The site on this target, a DUF3168 domain-containing protein from Bacillales, posed a problem of mixed chemistry. Its strands and loops present greasy and aromatic side chains among charged residues and backbone groups, so a binder has to cover nonpolar surface without stranding polar atoms away from water. All structures and outcomes here were computed rather than measured, and every effect on binding is a prediction.

Target sequence: MINLKPLVVSALESNQALISLLGGPRIYFMVAPDAEEFPRITYYELNNTDEDYADDDPFSSRVSFQISIWTKDPAQISPIALEVDQTMAESGFYRTFTTDLYEDDTKVFHKPMRYSIIKEVVS

The starting binder, an 84-residue helical miniprotein: MSFIEKLKELLEEILKEQKKRLEEEGYYIDFEEDIEYLLKMLDSAKSPKSAIKFIKSVIIFLLPKKERKKYRKKLKKLIEEEEQ

Structure prediction before any mutation:
């Protein structure tokens, strides 16, 4: 099973425009340690499945991630989302889903962005 | 069983619920690495109060709204048992 979590976090952290928009390297696996830190990004893996293979064909994996933007200022969403989308595209991912949500309990805007890639695993 | 160990069990339960929900949507999440990472974050908490804040953040920001009440109640029960 291929592990792409380090690639995704490294790519996002290497985008200096994104880091500037966030006010620091506020990119966390699954959950931020400080619930009041905004804006921030969380990411987690949605899928990592091996594809079927024939004896002579390369084995491949489908890997999917959700990248979530969390902010209390909705004006921050579009600029941050643009940088996330450009970084994921440059890393070879394609976007499969995105929307805009509002969490009325916490008064936080949430933009989930889902990405997939098919990676060839050559042994 | 210590309070921190009870919080770890609750965290594992929350992640199993998220895994189940994602599997119903046609996804598969690597449970072992995800839980191990979050358990390490919980272990790094400076105090029981900080550990509670972390679990609250998990409940609010990782789970869908319909599941938050269940886990808020479980957390409240653990806090009350510790304060006895």
């Amino acid at each position: 099973m291929i592990n792409l979590k380090p690639l995704v976090v490294s790519a996002l952290e290497s985008n200096q425009a994104l880091i500037s928009l966030l006010g620091g390297p506020r990119i966390y696996f699954m959950v931020a340690p400080d619930a009041e830190e905004f804006p921030r990004i969380t990411y987690y893996e949605l899928n990592n499945t091996d594809e079927d293979y024939a004896d002579d064909d390369p084995f491949s994996s489908r890997v999917s991630f959700q990248i979530s933007i969390w902010t209390k200022d909705p004006a921050q969403i579009s600029p941050i989302a643009l940088e996330v989308d450009q970084t994921m595209a440059e890393s070879g991912f394609y976007r499969t889903f995105t929307t805009d949500l509002y969490e009325d309990d916490t008064k936080v805007f949430h933009k989930p962005m889902r990405y997939s890639i098919i990676k060839e695993v050559v042994s | 069983m210590s309070f921190i160990e009870k919080l770890k069990e609750l965290l594992e339960e929350i992640l199993k619920e998220q895994k189940k929900r994602l599997e119903e949507e046609g996804y598969y999440i690597d449970f072992e690495e995800d839980i191990e990472y979050l358990l390490k974050m919980l272990d790094s908490a400076k105090s029981p109060k900080s550990a509670i804040k972390f679990i609250k953040s998990v409940i609010i920001f990782l789970l869908p709204k319909k599941e938050r009440k269940k886990y808020r109640k479980k957390l409240k029960k653990l806090i009350e048992e510790e304060e006895q």

A script chose the swaps, and each candidate was built from the best design so far and compared with it.

## Candidate 1: Y28Q/S57W

Binder Tyr28, in a loop, hydrogen-bonded through its backbone to target Asn47 and Asn48 and lay against Thr49. Binder Ser57, in helix 3, grazed target Val31, Ala32 and Ala35. The swaps were predicted to be damaging and were dropped. No reliable pose emerged, so crowding by tryptophan is only one possible cause.

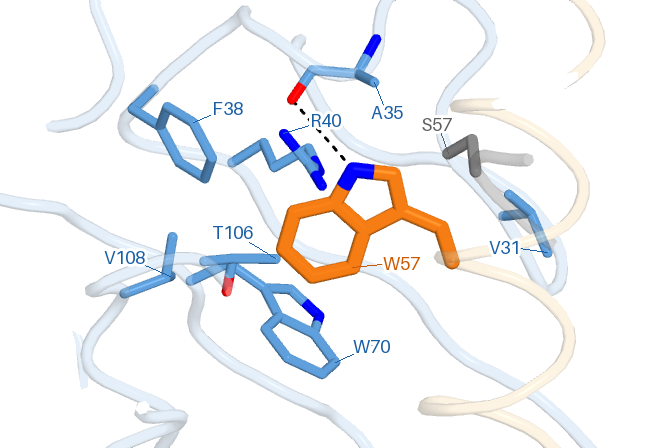
S57W near target Val31, Ala35 and Trp70, with the old side chain gray, the new one orange and target residues blue. These views use one predicted model apiece and draw its polar contacts as dashes; the text goes by what most predictions agree on, which may be fewer bonds.

## Candidate 2: M41I/V58W

Met41 in binder helix 2 rested on target Pro33, and Val58 in helix 3 on target Val31. Computed binding went down sharply, and the binder could not be placed with confidence. Tryptophan may have been too large for the space valine occupied, though its effect was not isolated.

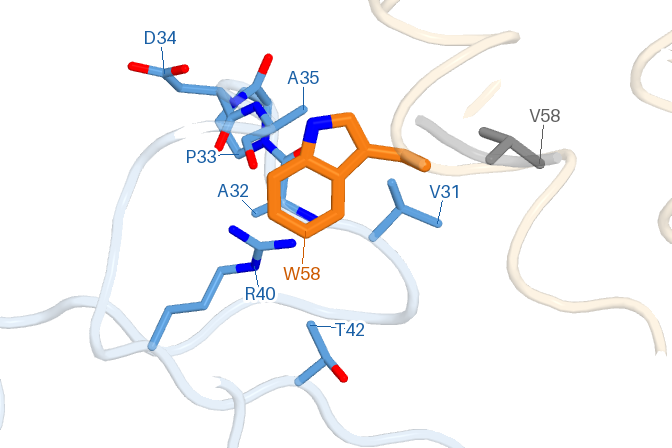
V58W, laid onto the earlier design's pose, near target Val31, Ala32 and Pro33.

## Candidate 3: Q18F/I60Q

Binder Gln18, in helix 1, only brushed target Tyr44, as binder Ile60 did target Thr106. The pair brought a large predicted gain and became the best design so far.

Binder Phe18 now covered target Met30 and Tyr44, binder Phe31 also reached Met30, and binder Gln60 settled against Thr106. Burying these nonpolar target side chains under aromatic rings plausibly outweighed the losses, which included the salt bridge from binder Glu33 to target Lys5. Glutamine may also have suited the polar surroundings of Thr106 better than isoleucine.

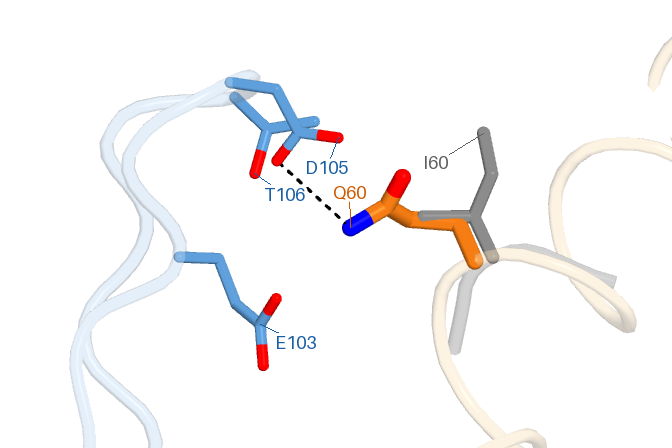
I60Q beside target Glu103, Asp105 and Thr106.

## Candidate 4: E25I/D30Y

Binder Glu25 formed a salt bridge with target Arg114, while binder Asp30 hardly reached target Met1. The result was a predicted loss. The new tyrosine leaned on Met1, but the isoleucine found no steady partner, suggesting that the added packing did not repay the missing charge pair.

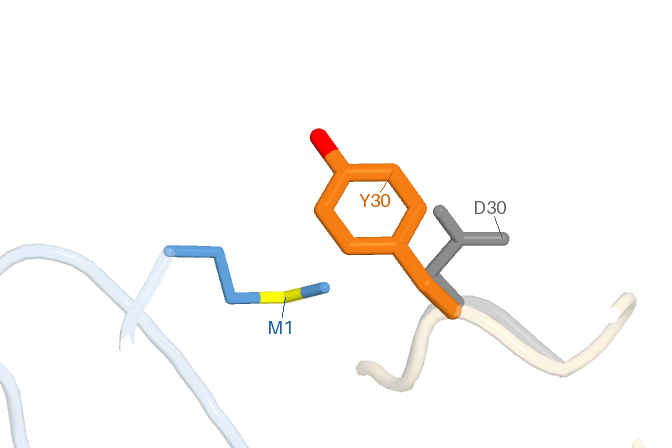
D30Y beside target Met1.

## Candidate 5: Y37L/R68M

Binder Tyr37 lay against target Phe29, and Arg68 in binder helix 4 paired with target Glu103. Computed binding fell. Leucine still touched Phe29, but methionine made no lasting contact, and binder Tyr28 lost its backbone bond to target Asn48. These polar losses probably outweighed the contacts gained elsewhere.

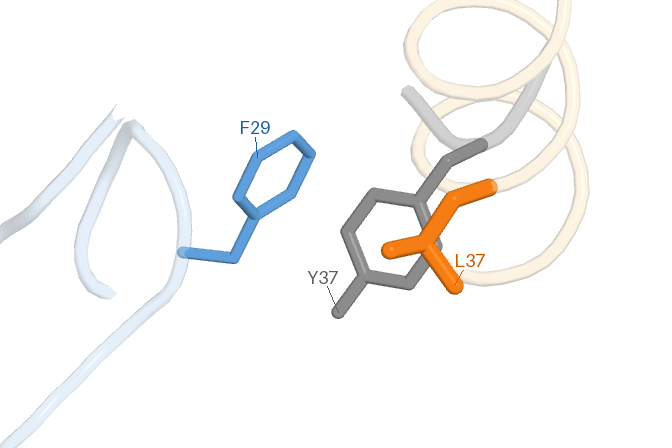
Y37L beside target Phe29.

## Candidate 6: L22Q/Y27V/Y28D/F54L

Binder Leu22 touched target Tyr44, and binder Tyr27 lay across target Leu46 and Asn47 while hydrogen-bonding to Arg114. Binder Tyr28 held target Asn47 and Asn48 through its backbone, and binder Phe54 skimmed target Val31. This set was predicted to be severely damaging. No dependable pose remained, perhaps because so much nonpolar cover was removed at once.

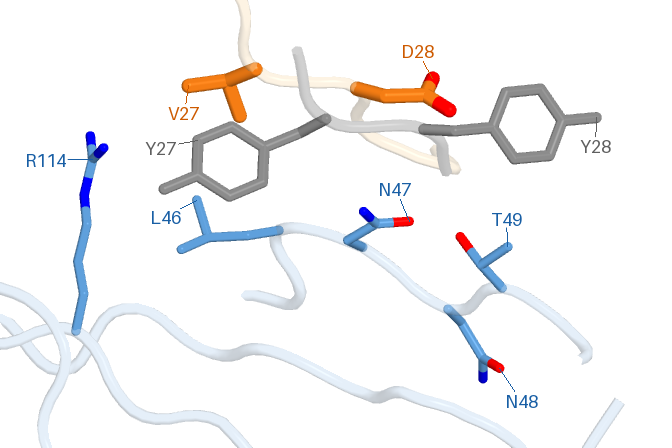
Y28D and Y27V near target Leu46, Asn47, Asn48 and Arg114.

## Candidate 7: F54L/F61L

Binder Phe54 made glancing contact with target Val31, and binder Phe61 sat against target Ala35 and Trp70. A large predicted loss followed. Binder Leu61 touched Val31 and Trp70, but in helix 1, Phe18 lost target Met30 and Leu22 lost target Tyr44. The swaps may therefore have shifted how the whole binder sat, an effect that local contacts alone would hide.

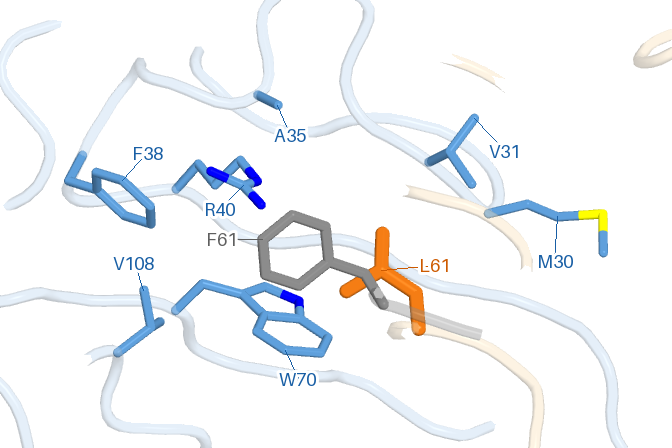
F61L among target Val31, Ala35 and Trp70.

## Candidate 8: F31L/L62R

Binder Phe31 and Leu62 both pressed on target Met30, with Leu62 also meeting target Val31. Computed binding dropped steeply, leaving no trustworthy pose. Forcing a long, charged arginine against this greasy patch is a likely cause, although losing the phenylalanine ring could have contributed.

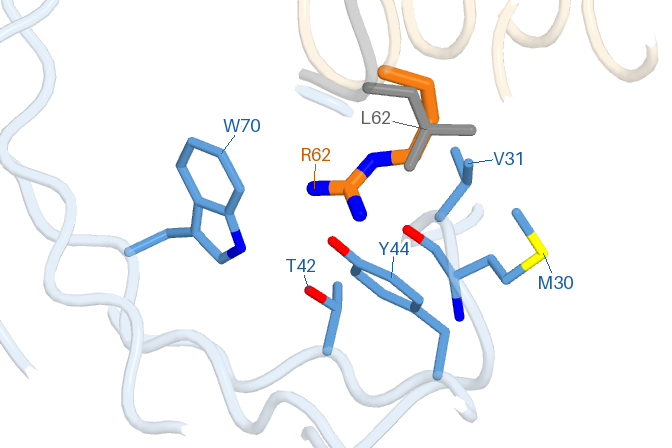
L62R near target Met30, Val31 and Tyr44.

## Candidate 9: M41R/F61S

Binder Met41 by now only grazed target Pro33, while binder Phe61 still rested on target Ala35 and Trp70. The swaps were predicted to be advantageous, and both were carried forward.

Binder Arg41 hydrogen-bonded to the backbone of target Val31. Binder Ser61 made only light contacts, but nearby Ser57 gained a bond to the backbone of target Ala32 and closed against Ala35. A small residue at 61 may have let this target loop nestle against polar partners, though neither swap was tested alone.

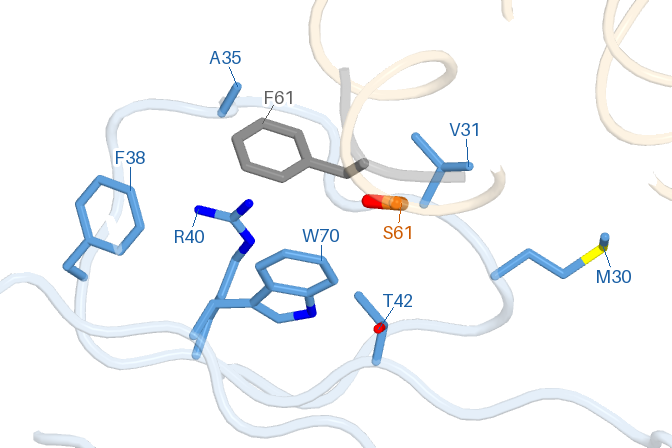
F61S among target Val31, Ala35, Thr42 and Trp70.

## Candidate 10: F18R/I29F/K53R/S57P

Binder Phe18 covered target Met30 and Tyr44, and binder Ile29 brushed target Glu45 and Leu46. In helix 3, Lys53 had no steady partner, while Ser57 bonded to target Ala32. The predicted loss was large, and no clear pose was found. Arginine would be a poor substitute for the ring over Met30, and proline would remove the serine hydroxyl and might distort the helix.

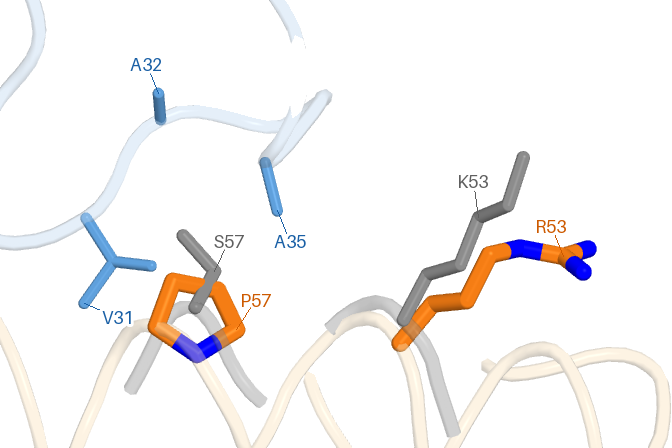
S57P and K53R near target Val31, Ala32 and Ala35.

## Candidate 11: D34M/S57K

Binder Asp34 paired with target Lys5 and touched Phe29 and Met30, while binder Ser57 engaged target Ala32 and Ala35. The swaps were predicted to be tolerated, with little change, and were not kept. Methionine retained Met30, lysine bonded to the backbone of target Pro33, and binder Glu33 took over the salt bridge to Lys5. These replacements may have balanced what was lost.

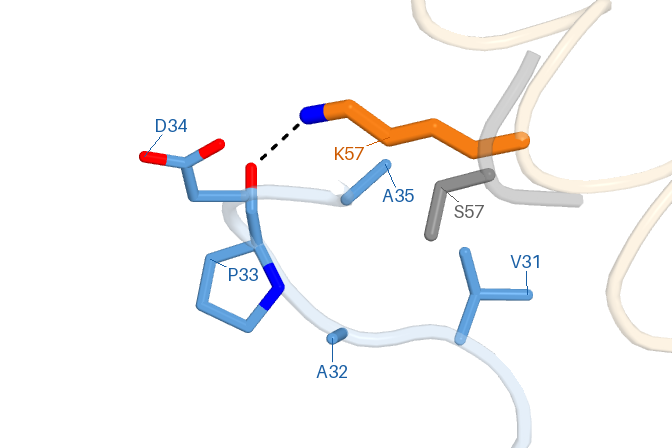
S57K beside target Ala32, Pro33 and Ala35.

## Candidate 12: Y28P/L38W/K53P/S61N

Binder Tyr28 bonded through its backbone to target Asn47, and binder Leu38 lay on target Met30. In helix 3, Lys53 had no regular contact and Ser61 lightly touched target residues including Val31 and Trp70. Computed binding went far down.

The asparagine gained a bond to target Ala32, but the Asn47 bond vanished, as did the contacts of binder Tyr37 with target Phe29 and binder Arg41 with target Val31. The prolines, which lack a backbone NH, or the bulky tryptophan could have disturbed the fit.

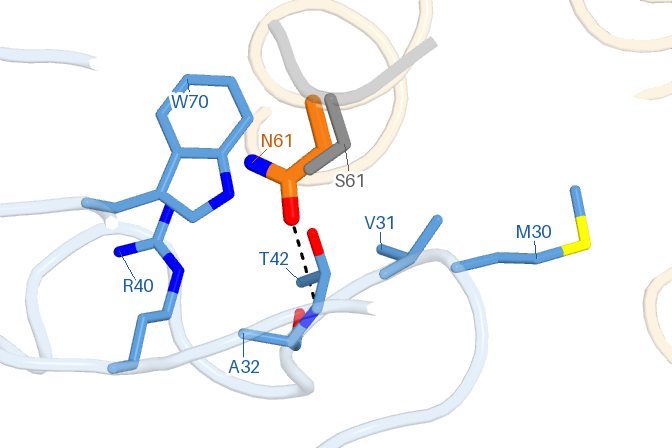
S61N near target Val31, Ala32 and Trp70.

## Candidate 13: R41A/S57N/Q60I/R68K

Binder Arg41 and Ser57 bonded to the backbone of target Val31 and Ala32, respectively. Binder Gln60 now bonded to target Arg40 and lay on Trp70, and binder Arg68 paired with target Glu103. Together the swaps gave a predicted loss. Asparagine and lysine preserved their predecessors' interactions, so the missing hydrogen bonds at binder positions 41 and 60 seem the likelier cause.

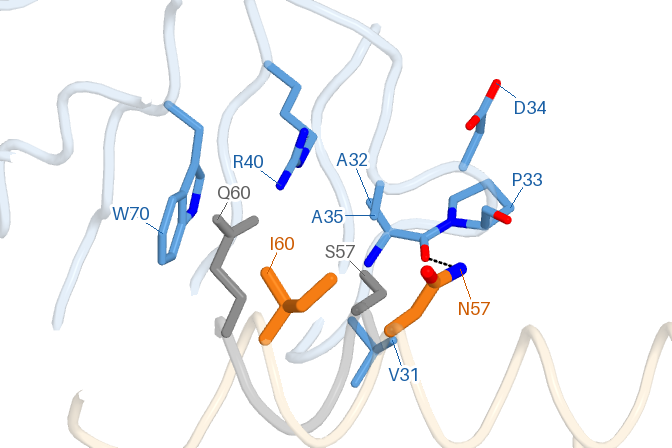
S57N and Q60I near target Ala32, Pro33, Arg40 and Trp70.

## Candidate 14: L15M/Y28N/V58A/Y71F

Binder Leu15 and Tyr71 had no steady target contact, binder Tyr28 bonded to target Asn47, and binder Val58 met target Val31. Computed binding went up, making this the best design so far.

Binder Met15 reached target Met30, although binder Phe31 let go of it, and binder Ala58 kept Val31 with less bulk. The asparagine made only faint contacts and the new phenylalanine no steady ones. A better fit around Met30 and Val31 is a reasonable inference, but no single swap can take the credit.

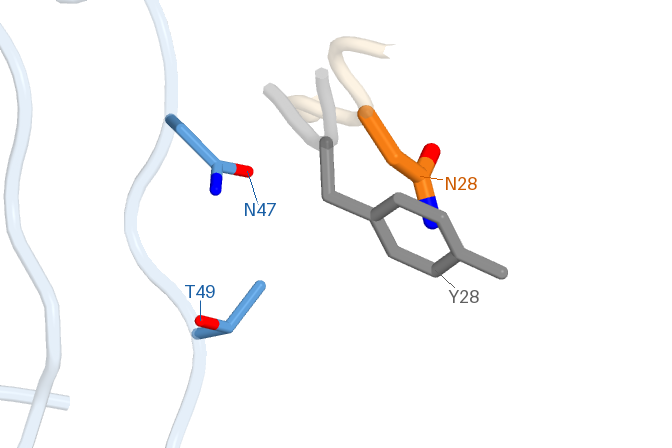
Y28N beside target Asn47 and Thr49.

## Candidate 15: F18A/E25Q/F31D/S61D

Binder Phe18 lay over target Met30 and Tyr44, and binder Glu25 paired with target Arg114. Binder Phe31 skimmed target Glu45, as binder Ser61 did the patch around target Trp70. The combination was predicted to be damaging. Binder Asp61 gained a salt bridge to target Arg40, but alanine lost the ring's packing and glutamine kept only a hydrogen bond to Arg114. The helix 1 losses probably dominated.

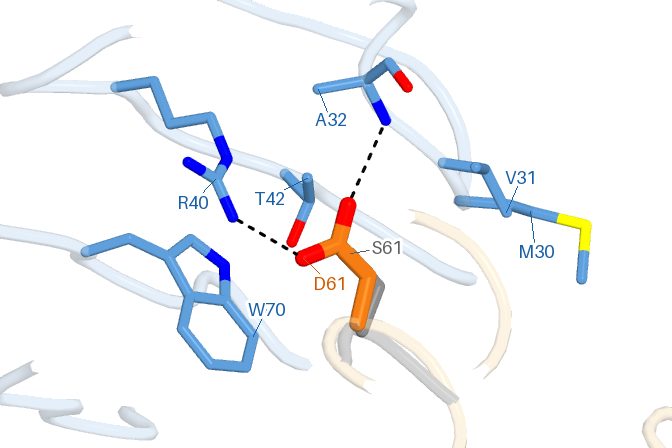
S61D near target Val31, Ala32, Arg40 and Trp70.

## Candidate 16: D34T/A58V

Binder Asp34 bridged to target Lys5 and touched Phe29 and Met30, and binder Ala58 sat against target Val31. Computed binding declined. Threonine kept only Met30, and no other residue picked up Lys5. Valine still met Val31, but binder Met15 and Leu38 lost Met30 and Val31, respectively. Either the missing charge pair or the restored bulk could explain the result.

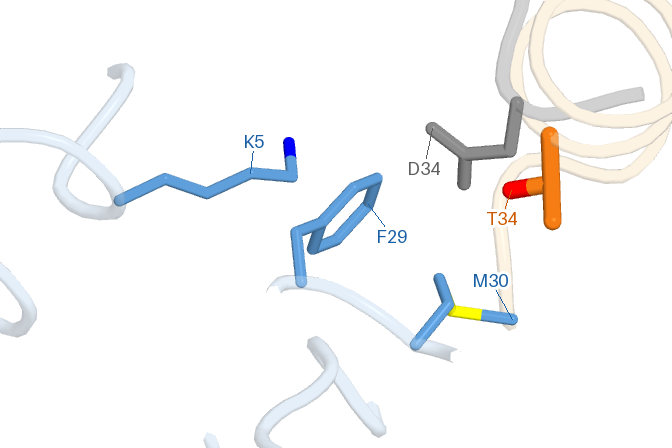
D34T near target Lys5, Phe29 and Met30.

## Candidate 17: L22I/I29H/S57A/L62H

Binder Leu22 and Ile29 both touched target Leu46, the latter also Glu45. Binder Ser57 bonded to target Ala32, and binder Leu62 covered target Met30 and Val31. Predicted binding was essentially unchanged, so the swaps were left behind. Alanine gave up the Ala32 bond, but binder His29 and His62 bonded to the backbone of Leu46 and Met30, respectively, while still packing there, which may have compensated.

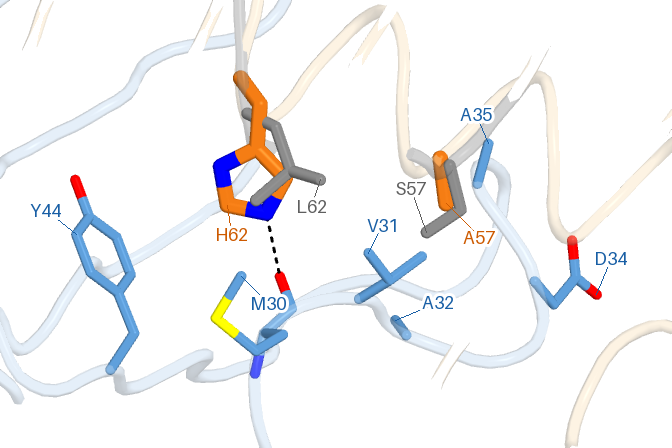
S57A and L62H near target Met30, Ala32, Ala35 and Tyr44.

## Candidate 18: F18Y/D34H/S57H/R68E

Binder Phe18 rested on target Met30 and Tyr44, and binder Ser57 bonded to target Ala32. Binder Asp34 and Arg68 paired with target Lys5 and Glu103, respectively. The swaps produced a large predicted loss. Binder Tyr18 and His57 kept the earlier contacts, but both salt bridges disappeared and the new glutamate sat near Glu103, pointing to electrostatics as the probable cause.

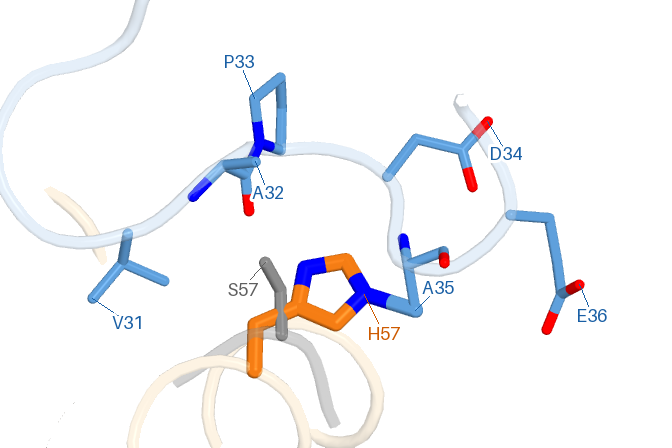
S57H beside target Val31, Ala32 and Ala35.

## Candidate 19: D34P/L38V/R68K/R72K

Binder Asp34 engaged target Lys5, Phe29 and Met30, and binder Leu38 lay on target Met30 and Val31. Binder Arg68 and Arg72 both paired with target Glu103. Computed binding fell heavily, and the pose was uncertain. Since the lysines preserved charge, suspicion falls on helix 2, where proline removed an acid and, like valine, would favor a helix less.

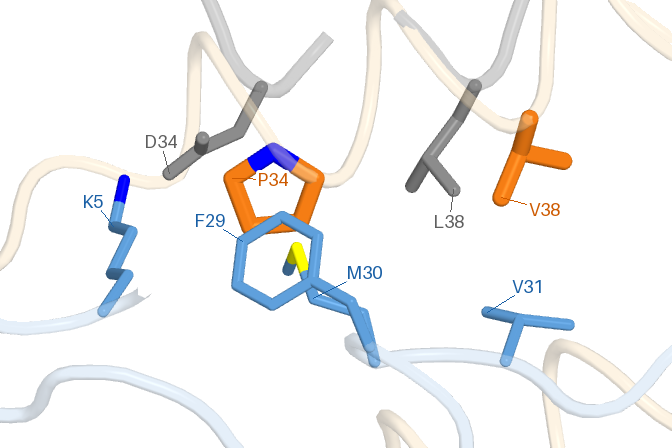
D34P and L38V, laid onto the earlier design's pose, near target Lys5, Phe29, Met30 and Val31.

## What the predictions favor

Candidate 14 was the best overall, with a large predicted gain over the start. It carried Q18F/I60Q, M41R/F61S and L15M/Y28N/V58A/Y71F.

Final sequence: MSFIEKLKELLEEIMKEFKKRLEEEGYNIDFEEDIEYLLKRLDSAKSPKSAIKFIKSAIQSLLPKKERKKFRKKLKKLIEEEEQ

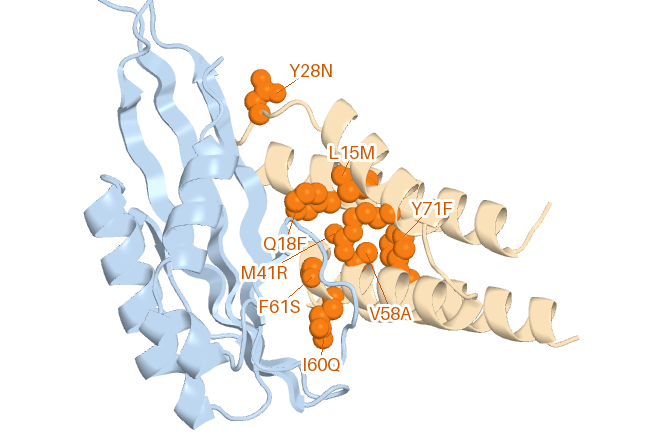
The final complex, with the target pale blue, the binder pale orange and side chains that differ from the start as orange spheres.

Because swaps always came in groups, preferences at single positions are inferences. The predictions favor nonpolar cover over target Met30, Val31 and Tyr44, supplied by binder Met15, Phe18, Leu38, Phe54, Ala58 and Leu62. An aromatic ring appears to suit position 18, and a small side chain 58. On the flanks, binder Tyr37 covered target Phe29, and binder Leu22, Tyr27 and Ile29 covered target Leu46.

Around that core, the models favor hydrogen-bonding side chains: binder Arg41 and Ser57 for the backbone of target Val31 and Ala32, and binder Gln60 for target Arg40. Position 57 also accepted lysine or alanine alongside other swaps, and serine sufficed at 61 when accompanied by Arg41. Charges are best matched, with acids at binder 25 and 34 facing target Arg114 and Lys5, and basic residues at binder 68 and 72 facing target Glu103.

The predictions argue against tryptophan at binder 38, 57 or 58, arginine at 18 or 62, prolines in the contacting helices, an acid at 68, and giving up a salt bridge when nothing else takes over its target partner.